# Fitting an antibody to an acidic helix and loop

How do you grip a surface where negative charges surround a few small nonpolar side chains? Carboxylates are costly to bury without a partner, while alanine and proline offer little to hold. That is the problem at this site on the omega subunit of bacterial DNA-directed RNA polymerase.

Target sequence: MMLYPAMKDLLEKIPSRYELVNVVAHRAREIAAEAEAAGEPLDEKPVSIAIQEVADGKLEAPEDQENETTEEETHD

Starting antibody Fv: VH: QVQLVQSGSEVKKPGASVTVSCKASGYTKTIRYIHWVRQAPGQGLEWIGWIDIKKGKTNYGQKFEDRVSMTRETSISTAYMELRSLRSDDTAVYYCLTATMLGGEFSEYWGQGTLVTVSS VL: DIQMTQSPSTLSASVGDRVTITCRASQTIKDNLAWYQQKPGKAPNILIYKASNLVNGVPARFSGGGSGTEFTLTISGLQPDDFATYYCQQRTPSSSTFGQGTKVEIK

Computed backbone of the complex, before any changes:
Amino acid sequence: MMLYPAMKDLLEKIPSRYELVNVVAHRAREIAAEAEAAGEPLDEKPVSIAIQEVADGKLEAPEDQENETTEEETHD
Amino acid sequence: QVQLVQSGSEVKKPGASVTVSCKASGYTKTIRYIHWVRQAPGQGLEWIGWIDIKKGKTNYGQKFEDRVSMTRETSISTAYMELRSLRSDDTAVYYCLTATMLGGEFSEYWGQGTLVTVSS
Amino acid sequence: DIQMTQSPSTLSASVGDRVTITCRASQTIKDNLAWYQQKPGKAPNILIYKASNLVNGVPARFSGGGSGTEFTLTISGLQPDDFATYYCQQRTPSSSTFGQGTKVEIK
């Protein structure tokens, strides 16, 4: 019934599961807060919107394109 | 940051239609709603409606429902507002605007405004 | 539609004054209210969203209060840059309306 983008497809856009979860969670909070502040409808779950934005290539981390930071964190 | 650039001023006769464009640039990947607001000379602000640029869904103020159409062209990040059956009291500056919430910071970005003059 | 009524329509004040503008809604809007400042020939600038949240970059002398049907914008220590017209706006997904505006003039 509901066909979310496969985890494989999401990892092609953001290759770290830890980073992917963080990007989605952060973006979902922003989507909800923006709708509330601007008086705009929120007829889909914020997490679902954020997942689709990753799948569409809209949520790349531009400042991380040069990614000089060390990624010490591991997936739980 | 987002920049909204609107089309140039228009002079129209009563009964005509006008279309104002609003092109978004900058960090536009996450903007979703474009609102339209107008202000007649020496008067206050009036909300016209919004368009969801992702889905094309619209919501118009009751005063404008019969005369306004909002559309978008996602390939060029542009929203459009058409106002039909113009009257002299439609003379106003028309603004587009959008809001963002990034890094916990709420921002609104307004276009520069488009003067539409309706005169016989 | 929800009607928004501002008072006063015009307010004369001096630099350093504390001024208060009131906005009343015809029905409850909870805290779904924004405040704008507008100077002649320019687009409005948002000052406050959700009744009391100051937009980043807006001077701390601006504050918003209220909920339900009655709201205030307060400027503590009026500056020359604050002489402008102020609008409240209610915002819901189905509709939005502005108050008629309050012009703050130099006394």
């Amino acid at each position: 019934m509901m066909l979310y983008p496969a985890m494989k497809d999401l990892l092609e856009k953001i290759p770290s599961r830890y980073e992917l979860v963080n990007v989605v969670a952060h973006r979902a909070r922003e989507i909800a807060a923006e709708a509330e502040a601007a008086g705009e409808p929120l007829d889909e779950k914020p997490v679902s919107i954020a997942i689709q934005e990753v799948a569409d290539g809209k949520l790349e981390a531009p400042e991380d394109q040069e990614n000089e930071t060390t990624e010490e964190e591991t997936h739980d | 940051q987002v920049q909204l650039v609107q089309s140039g001023s228009e002079v129209k006769k009563p009964g005509a239609s006008v279309t104002v464009s609003c092109k978004a640039s900058g960090y536009t990947k996450t903007i979703r709603y474009i609102h339209w607001v107008r202000q007649a000379p020496g008067q206050g602000l009036e909300w016209i409606g919004w368009i969801d640029i992702k889905k094309g869904k619209t919501n118009y103020g009751q005063k404008f429902e019969d005369r306004v159409s909002m559309t978008r062209e996602t390939s060029i990040s542009t929203a459009y507002m058409e106002l039909r059956s113009l009257r002299s009291d439609d003379t106003a500056v028309y603004y587009c605007l959008t809001a963002t919430m990034l890094g916990g910071e709420f921002s609104e970005y307004w276009g520069q405004g488009t003067l539409v003059t309706v005169s016989s | 539609d929800i009607q928004m009524t501002q008072s006063p329509s015009t307010l004369s004040a001096s630099v350093g004054d504390r001024v208060t503008i009131t906005c009343r809604a015809s029905q409850t809007i909870k805290d779904n209210l924004a405040w704008y400042q507008q100077k002649p020939g320019k687009a409005p600038n948002i000052l406050i969203y959700k009744a009391s949240n100051l937009v980043n970059g807006v001077p701390a002398r601006f504050s918003g209060g209220g909920s339900g049907t009655e709201f205030t914008l307060t400027i503590s220590g009026l500056q020359p840059d604050d002489f402008a017209t102020y609008y409240c706006q209610q915002r819901t997904p189905s509709s939005s309306t502005f108050g008629q505006g309050t012009k703050v003039e130099i006394k």

Every structure and binding effect described here is computed, not measured. Numbering runs sequentially along each chain. Antibody residues are marked VH or VL, and unmarked residues belong to the target.

## VH F106→L + VL Y49→W

What if one aromatic residue becomes leucine while another grows?

Prediction: The pair is predicted to be neutral and is not kept. VH F106 rests against A37 and A38, whereas leucine only grazes A37. Tryptophan preserves the VL Y49 contact with A37, and VH T30 gains one with E53, perhaps offsetting the loss.

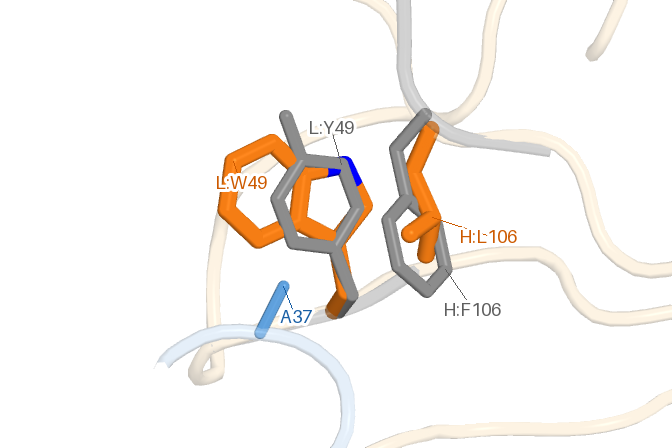
VH F106→L + VL Y49→W beside A37, with the old binder overlaid on the new pose, old side chains gray, new ones orange and target residues blue. These views use one predicted model apiece and draw its polar contacts as dashes; the description keeps to bonds found in a majority of the models.

## VH F106→I + VL T92→I

How do two isoleucines fare?

Prediction: This variant underperforms in silico and is dropped. At VH 106, packing shifts from A37 and A38 to E34 and A37, while VL 92 skims G39 either way. Branched isoleucine may cover the alanines less well than a flat ring.

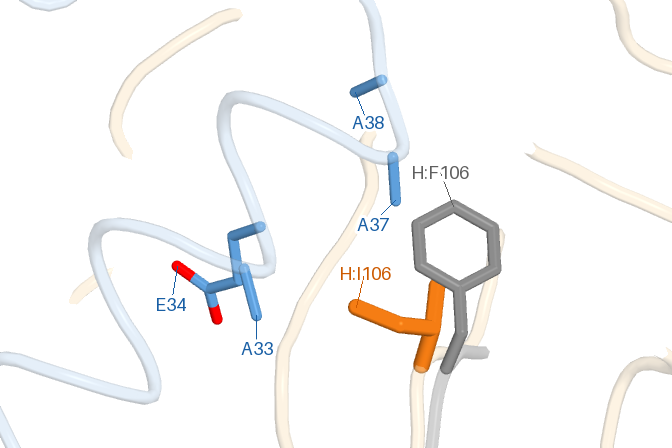
VH F106→I with A33, E34, A37 and A38.

## VH R32→S + VL P93→F

What comes of removing a charge and adding an aromatic ring?

Prediction: The combination is computed to be unfavorable and is set aside. Serine gives up the VH R32 salt bridge to E44, and VH F106 loses A38. Phenylalanine at VL 93 still lies against E40 and P41, with a backbone hydrogen bond to G39. D43 gains a salt bridge from VH K57 but also sits near VH D52, where repulsion may add to the cost.

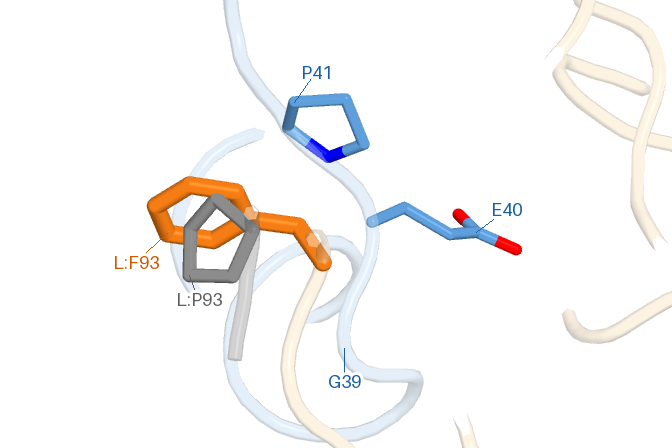
VL P93→F with G39, E40 and P41.

## VH Y33→E + VH A99→D

Suppose two acids are introduced: what follows?

Prediction: They are predicted to be severely deleterious, and neither stays. VH Y33 originally covers E40 and P41 and hydrogen-bonds to the P41 backbone, while VH A99 brushes E34, A38 and E40. The variant has no reliable pose, plausibly because the new carboxylates face acidic neighbors.

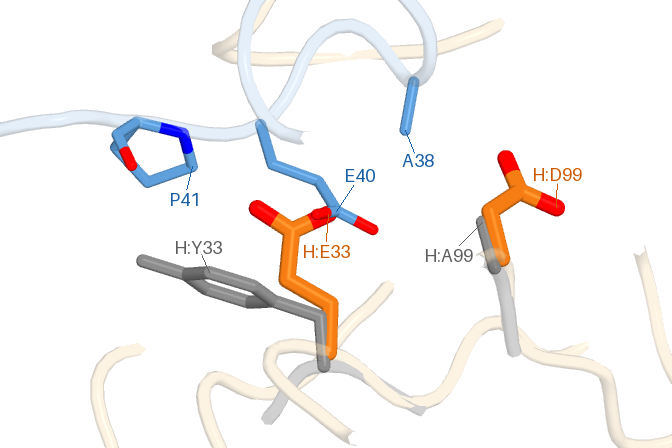
VH Y33→E + VH A99→D, overlaid on the earlier pose, with A38, E40 and P41.

## VH F106→M + VL R91→I

What do methionine and isoleucine do in place of a ring and a cation?

Prediction: They are predicted to weaken binding greatly and are discarded. VH F106 and VL R91 both touch A38, and the arginine also hydrogen-bonds to the A37 backbone. Isoleucine's side chain cannot make that bond, although no dependable pose emerges to show what replaces it.

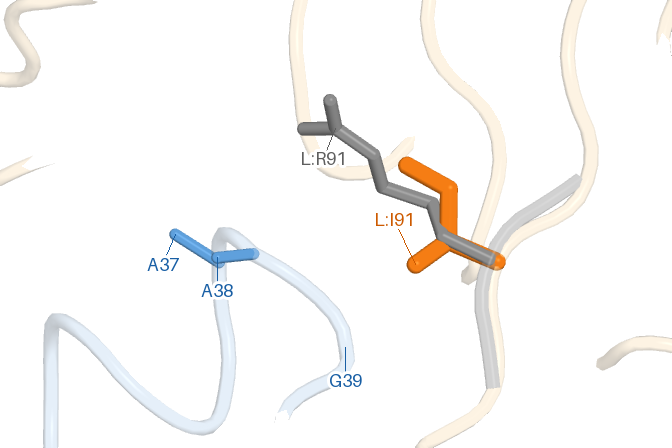
VL R91→I with A37, A38 and G39.

## VH D52→N + VH G103→N

What happens when an acid and a glycine both become amides?

Prediction: This variant outperforms the start in silico and becomes the best design so far. VH 52 has no stable target contact in either form, and VH 103 keeps its backbone hydrogen bond to E30. VH K57 gains a salt bridge to D43, while VH R32 trades its E44 bridge for packing against I31. Removing a negative charge may ease the approach to this acidic surface, though neither edit is tested alone.

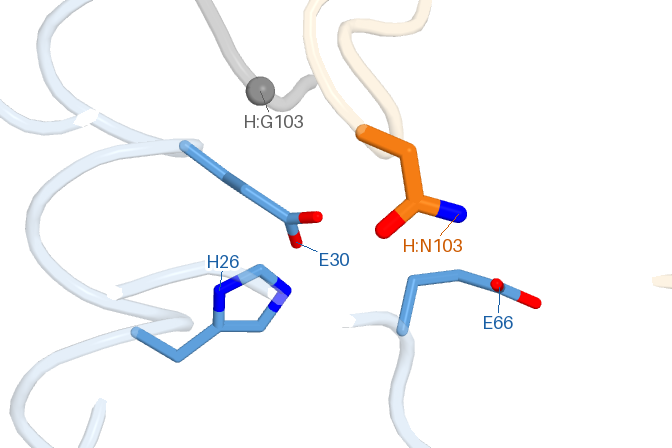
VH G103→N with H26, E30 and E66.

## VH I53→L + VL N32→K

Does an isomer swap with an extra lysine matter?

Prediction: The pair is predicted to be beneficial and is carried forward. Neither residue at VH 53 holds the target, and VL 32 only grazes E36 before and after. VH M101 adds packing against E30, while VL D31 comes close to the similarly charged E36. These contacts explain little, but long-range attraction to the lysine could contribute.

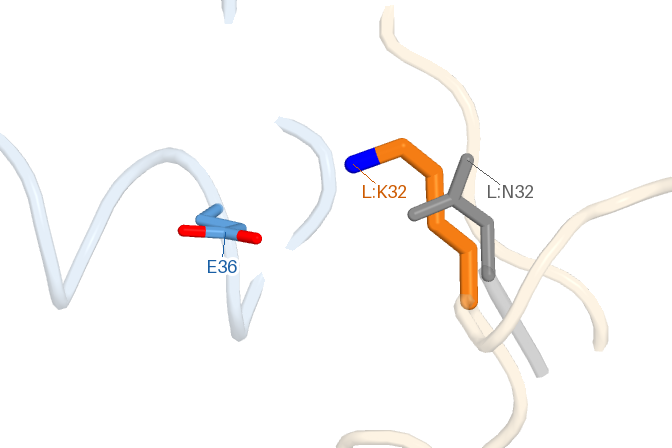
VL N32→K beside E36.

## VH M101→F + VH N103→Y

How does CDR-H3 respond to two more aromatic rings?

Prediction: The edits are predicted to be harmless but bring no clear gain, so they are not adopted. Phenylalanine retains A33 and A34's position, E34, as packing partners, but loses the E30 contact and the backbone hydrogen bond to E34. Tyrosine keeps the backbone bond to E30, as glycine and asparagine do, suggesting that this bond tolerates very different side chains.

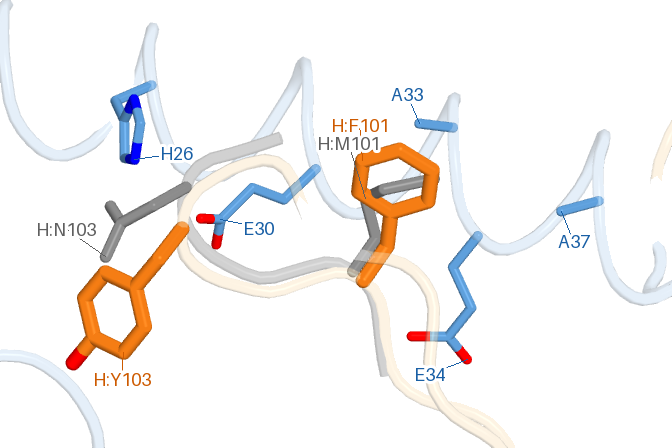
VH M101→F + VH N103→Y with H26, E30, A33, E34 and A37.

## VL Y49→D + VL K50→N

What if two adjacent VL residues become short and polar?

Prediction: The variant underperforms badly in silico and is rejected. Both original residues lean on A37, and VL K50 pairs with E36. No trustworthy pose remains, possibly because the edits strip nonpolar cover from the alanine and turn the local charge negative.

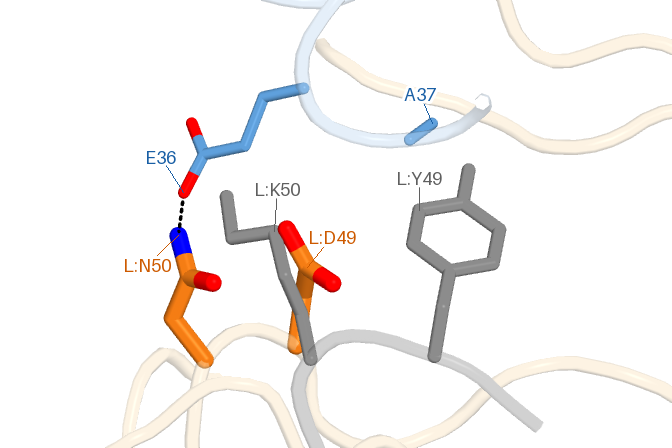
VL Y49→D + VL K50→N with E36 and A37.

## VH Y33→I + VL P93→V

How do branched side chains compare with these two rings?

Prediction: They are predicted to be harmful and go no further. VH Y33 and VL P93 both cover E40 and P41, with the proline also reaching G39. Isoleucine keeps only E40, and valine only P41. VH R32 gains salt bridges to E34 and E40, and VH H35 packs against E40, apparently without making up the difference.

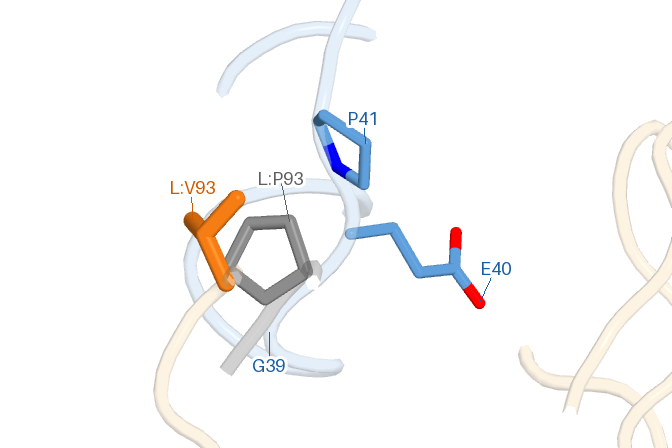
VL P93→V with G39, E40 and P41.

## VH Y33→L + VH F106→N

And if leucine and asparagine replace two VH aromatics?

Prediction: The result is computed to be strongly unfavorable, so both rings stay. Tyrosine covers E40 and P41, and phenylalanine covers A37 and A38. The variant cannot be placed with confidence, perhaps because both patches are disturbed at once.

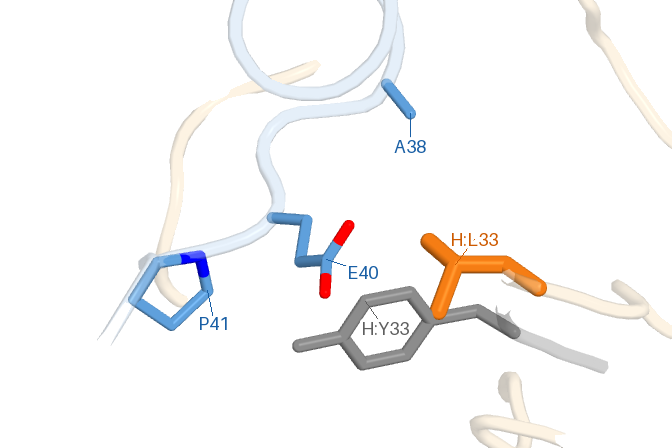
VH Y33→L with A38, E40 and P41.

## VH Y33→W + VH G104→Y

What does extra aromatic bulk do?

Prediction: Here it is predicted to weaken binding sharply and is not retained. Tryptophan touches A38 and hydrogen-bonds to E40 but leaves P41. Where glycine skims E30, tyrosine meets H26, R29 and E30, hydrogen-bonding to R29. VH R32 also gains bridges to E34 and E40. Yet the VH K54 bridge to D56 disappears, along with backbone hydrogen bonds from VH T30 to R27 and VH M101 to E34. The larger rings may displace the wider interface.

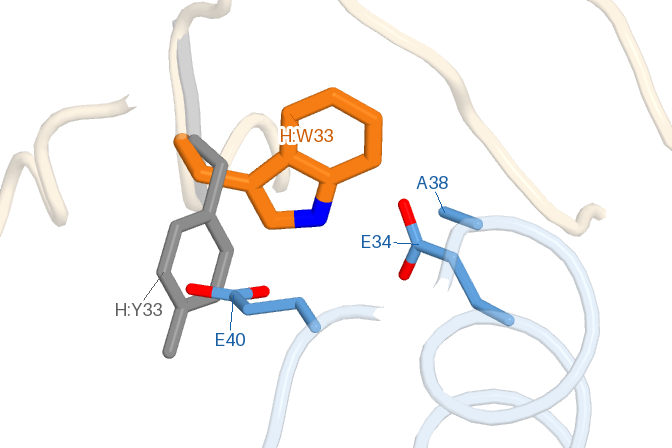
VH Y33→W with E34, A38 and E40, the old binder overlaid on the new pose.

## VH I31→L + VH L102→K

What follows from gaining one leucine and exchanging another for lysine?

Prediction: Together these edits are predicted to strengthen binding, giving a new best design so far. VH 31 makes no lasting contact either way. Leucine at VH 102 brushes R27 and E30, and lysine only E30. The VH M101 backbone bond to E34 and the VL K50 bridge to E36 are lost, so contacts do not explain the gain. Overall charge complementarity might.

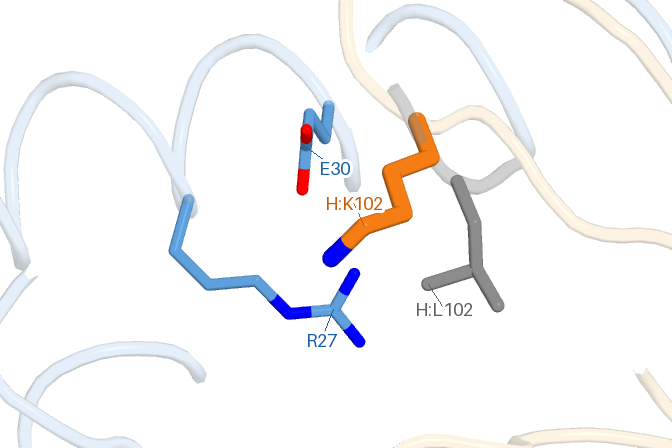
VH L102→K with R27 and E30.

## VH Y33→H + VH F106→M

How do histidine and methionine serve at these positions?

Prediction: The pair is predicted to be deleterious and is left behind. Histidine hydrogen-bonds to E40 but loses both the packing and the hydrogen bond with P41. Methionine gives up A38 and scarcely reaches A37. VH M101 regains its E34 backbone bond while losing E30. Thinner coverage of the target's proline and alanines is a plausible cause.

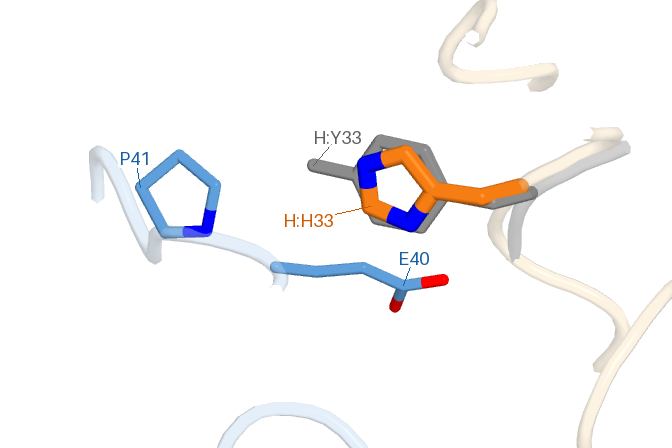
VH Y33→H with E40 and P41.

## VH K54→R + VL Y49→F

Do two conservative edits shift the balance?

Prediction: Their effect is computed to be about neutral, and neither is kept. VH K54 pairs with D56 near the like-charged K58, whereas arginine pairs with E44. Phenylalanine still rests on A37, suggesting that this contact does not need the tyrosine hydroxyl.

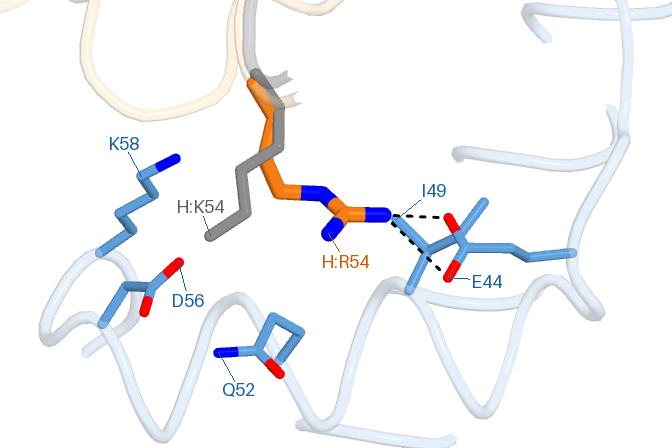
VH K54→R with E44, I49, Q52, D56 and K58.

## VH K54→A + VH F106→Y

What if a lysine is trimmed and a ring gains a hydroxyl?

Prediction: This is predicted to be harmless, though the best design so far stands. Alanine loses both the D56 bridge and the proximity to K58, effects that may cancel. Tyrosine covers A37 and A38 just as phenylalanine does.

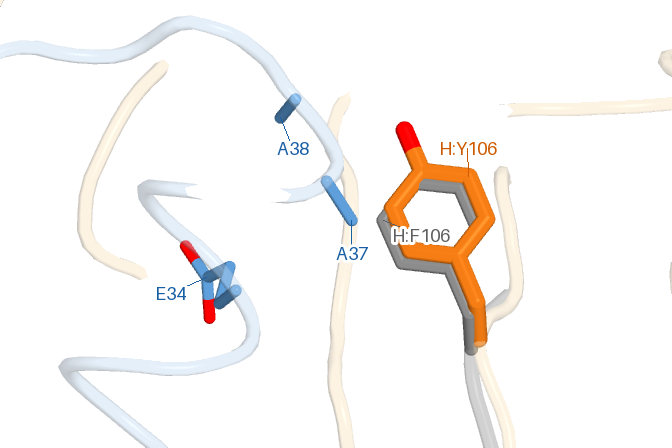
VH F106→Y with E34, A37 and A38.

## What this target wants

The best design overall carries VH I31→L + VH D52→N + VH I53→L + VH L102→K + VH G103→N + VL N32→K. It far outperforms the start in silico, with a confidently modelled interface in which VL K32 pairs with E36 and VH N103 hydrogen-bonds to H26.

Final sequence: VH: QVQLVQSGSEVKKPGASVTVSCKASGYTKTLRYIHWVRQAPGQGLEWIGWINLKKGKTNYGQKFEDRVSMTRETSISTAYMELRSLRSDDTAVYYCLTATMKNGEFSEYWGQGTLVTVSS VL: DIQMTQSPSTLSASVGDRVTITCRASQTIKDKLAWYQQKPGKAPNILIYKASNLVNGVPARFSGGGSGTEFTLTISGLQPDDFATYYCQQRTPSSSTFGQGTKVEIK

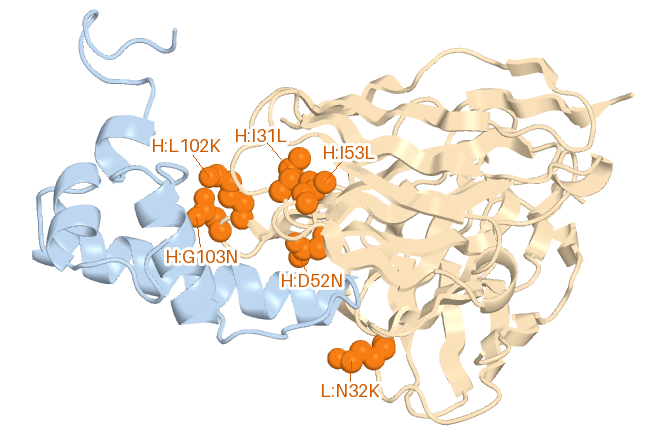
The final complex, with the target pale blue, the binder pale orange and side chains that differ from the start as orange spheres.

The predictions favor close cover over two patches. At A37 and A38, that means phenylalanine or tyrosine at VH 106 (leucine is tolerated in one pairing), an aromatic at VL 49, and the long cationic side chains of VL K50 and VL R91. At G39 through P41, it means VH Y33 and VL P93, supported by VH H35 and VH W50. Every variant replacing that tyrosine underperforms, though always with a second edit present.

Around these patches, the predictions favor a more positive binder: each improving pair removes an acid or adds a lysine at a position with little direct contact. They disfavor new acids facing the target's glutamates, loss of cover over the alanines and P41, and bulk that adds local contacts at the expense of established ones.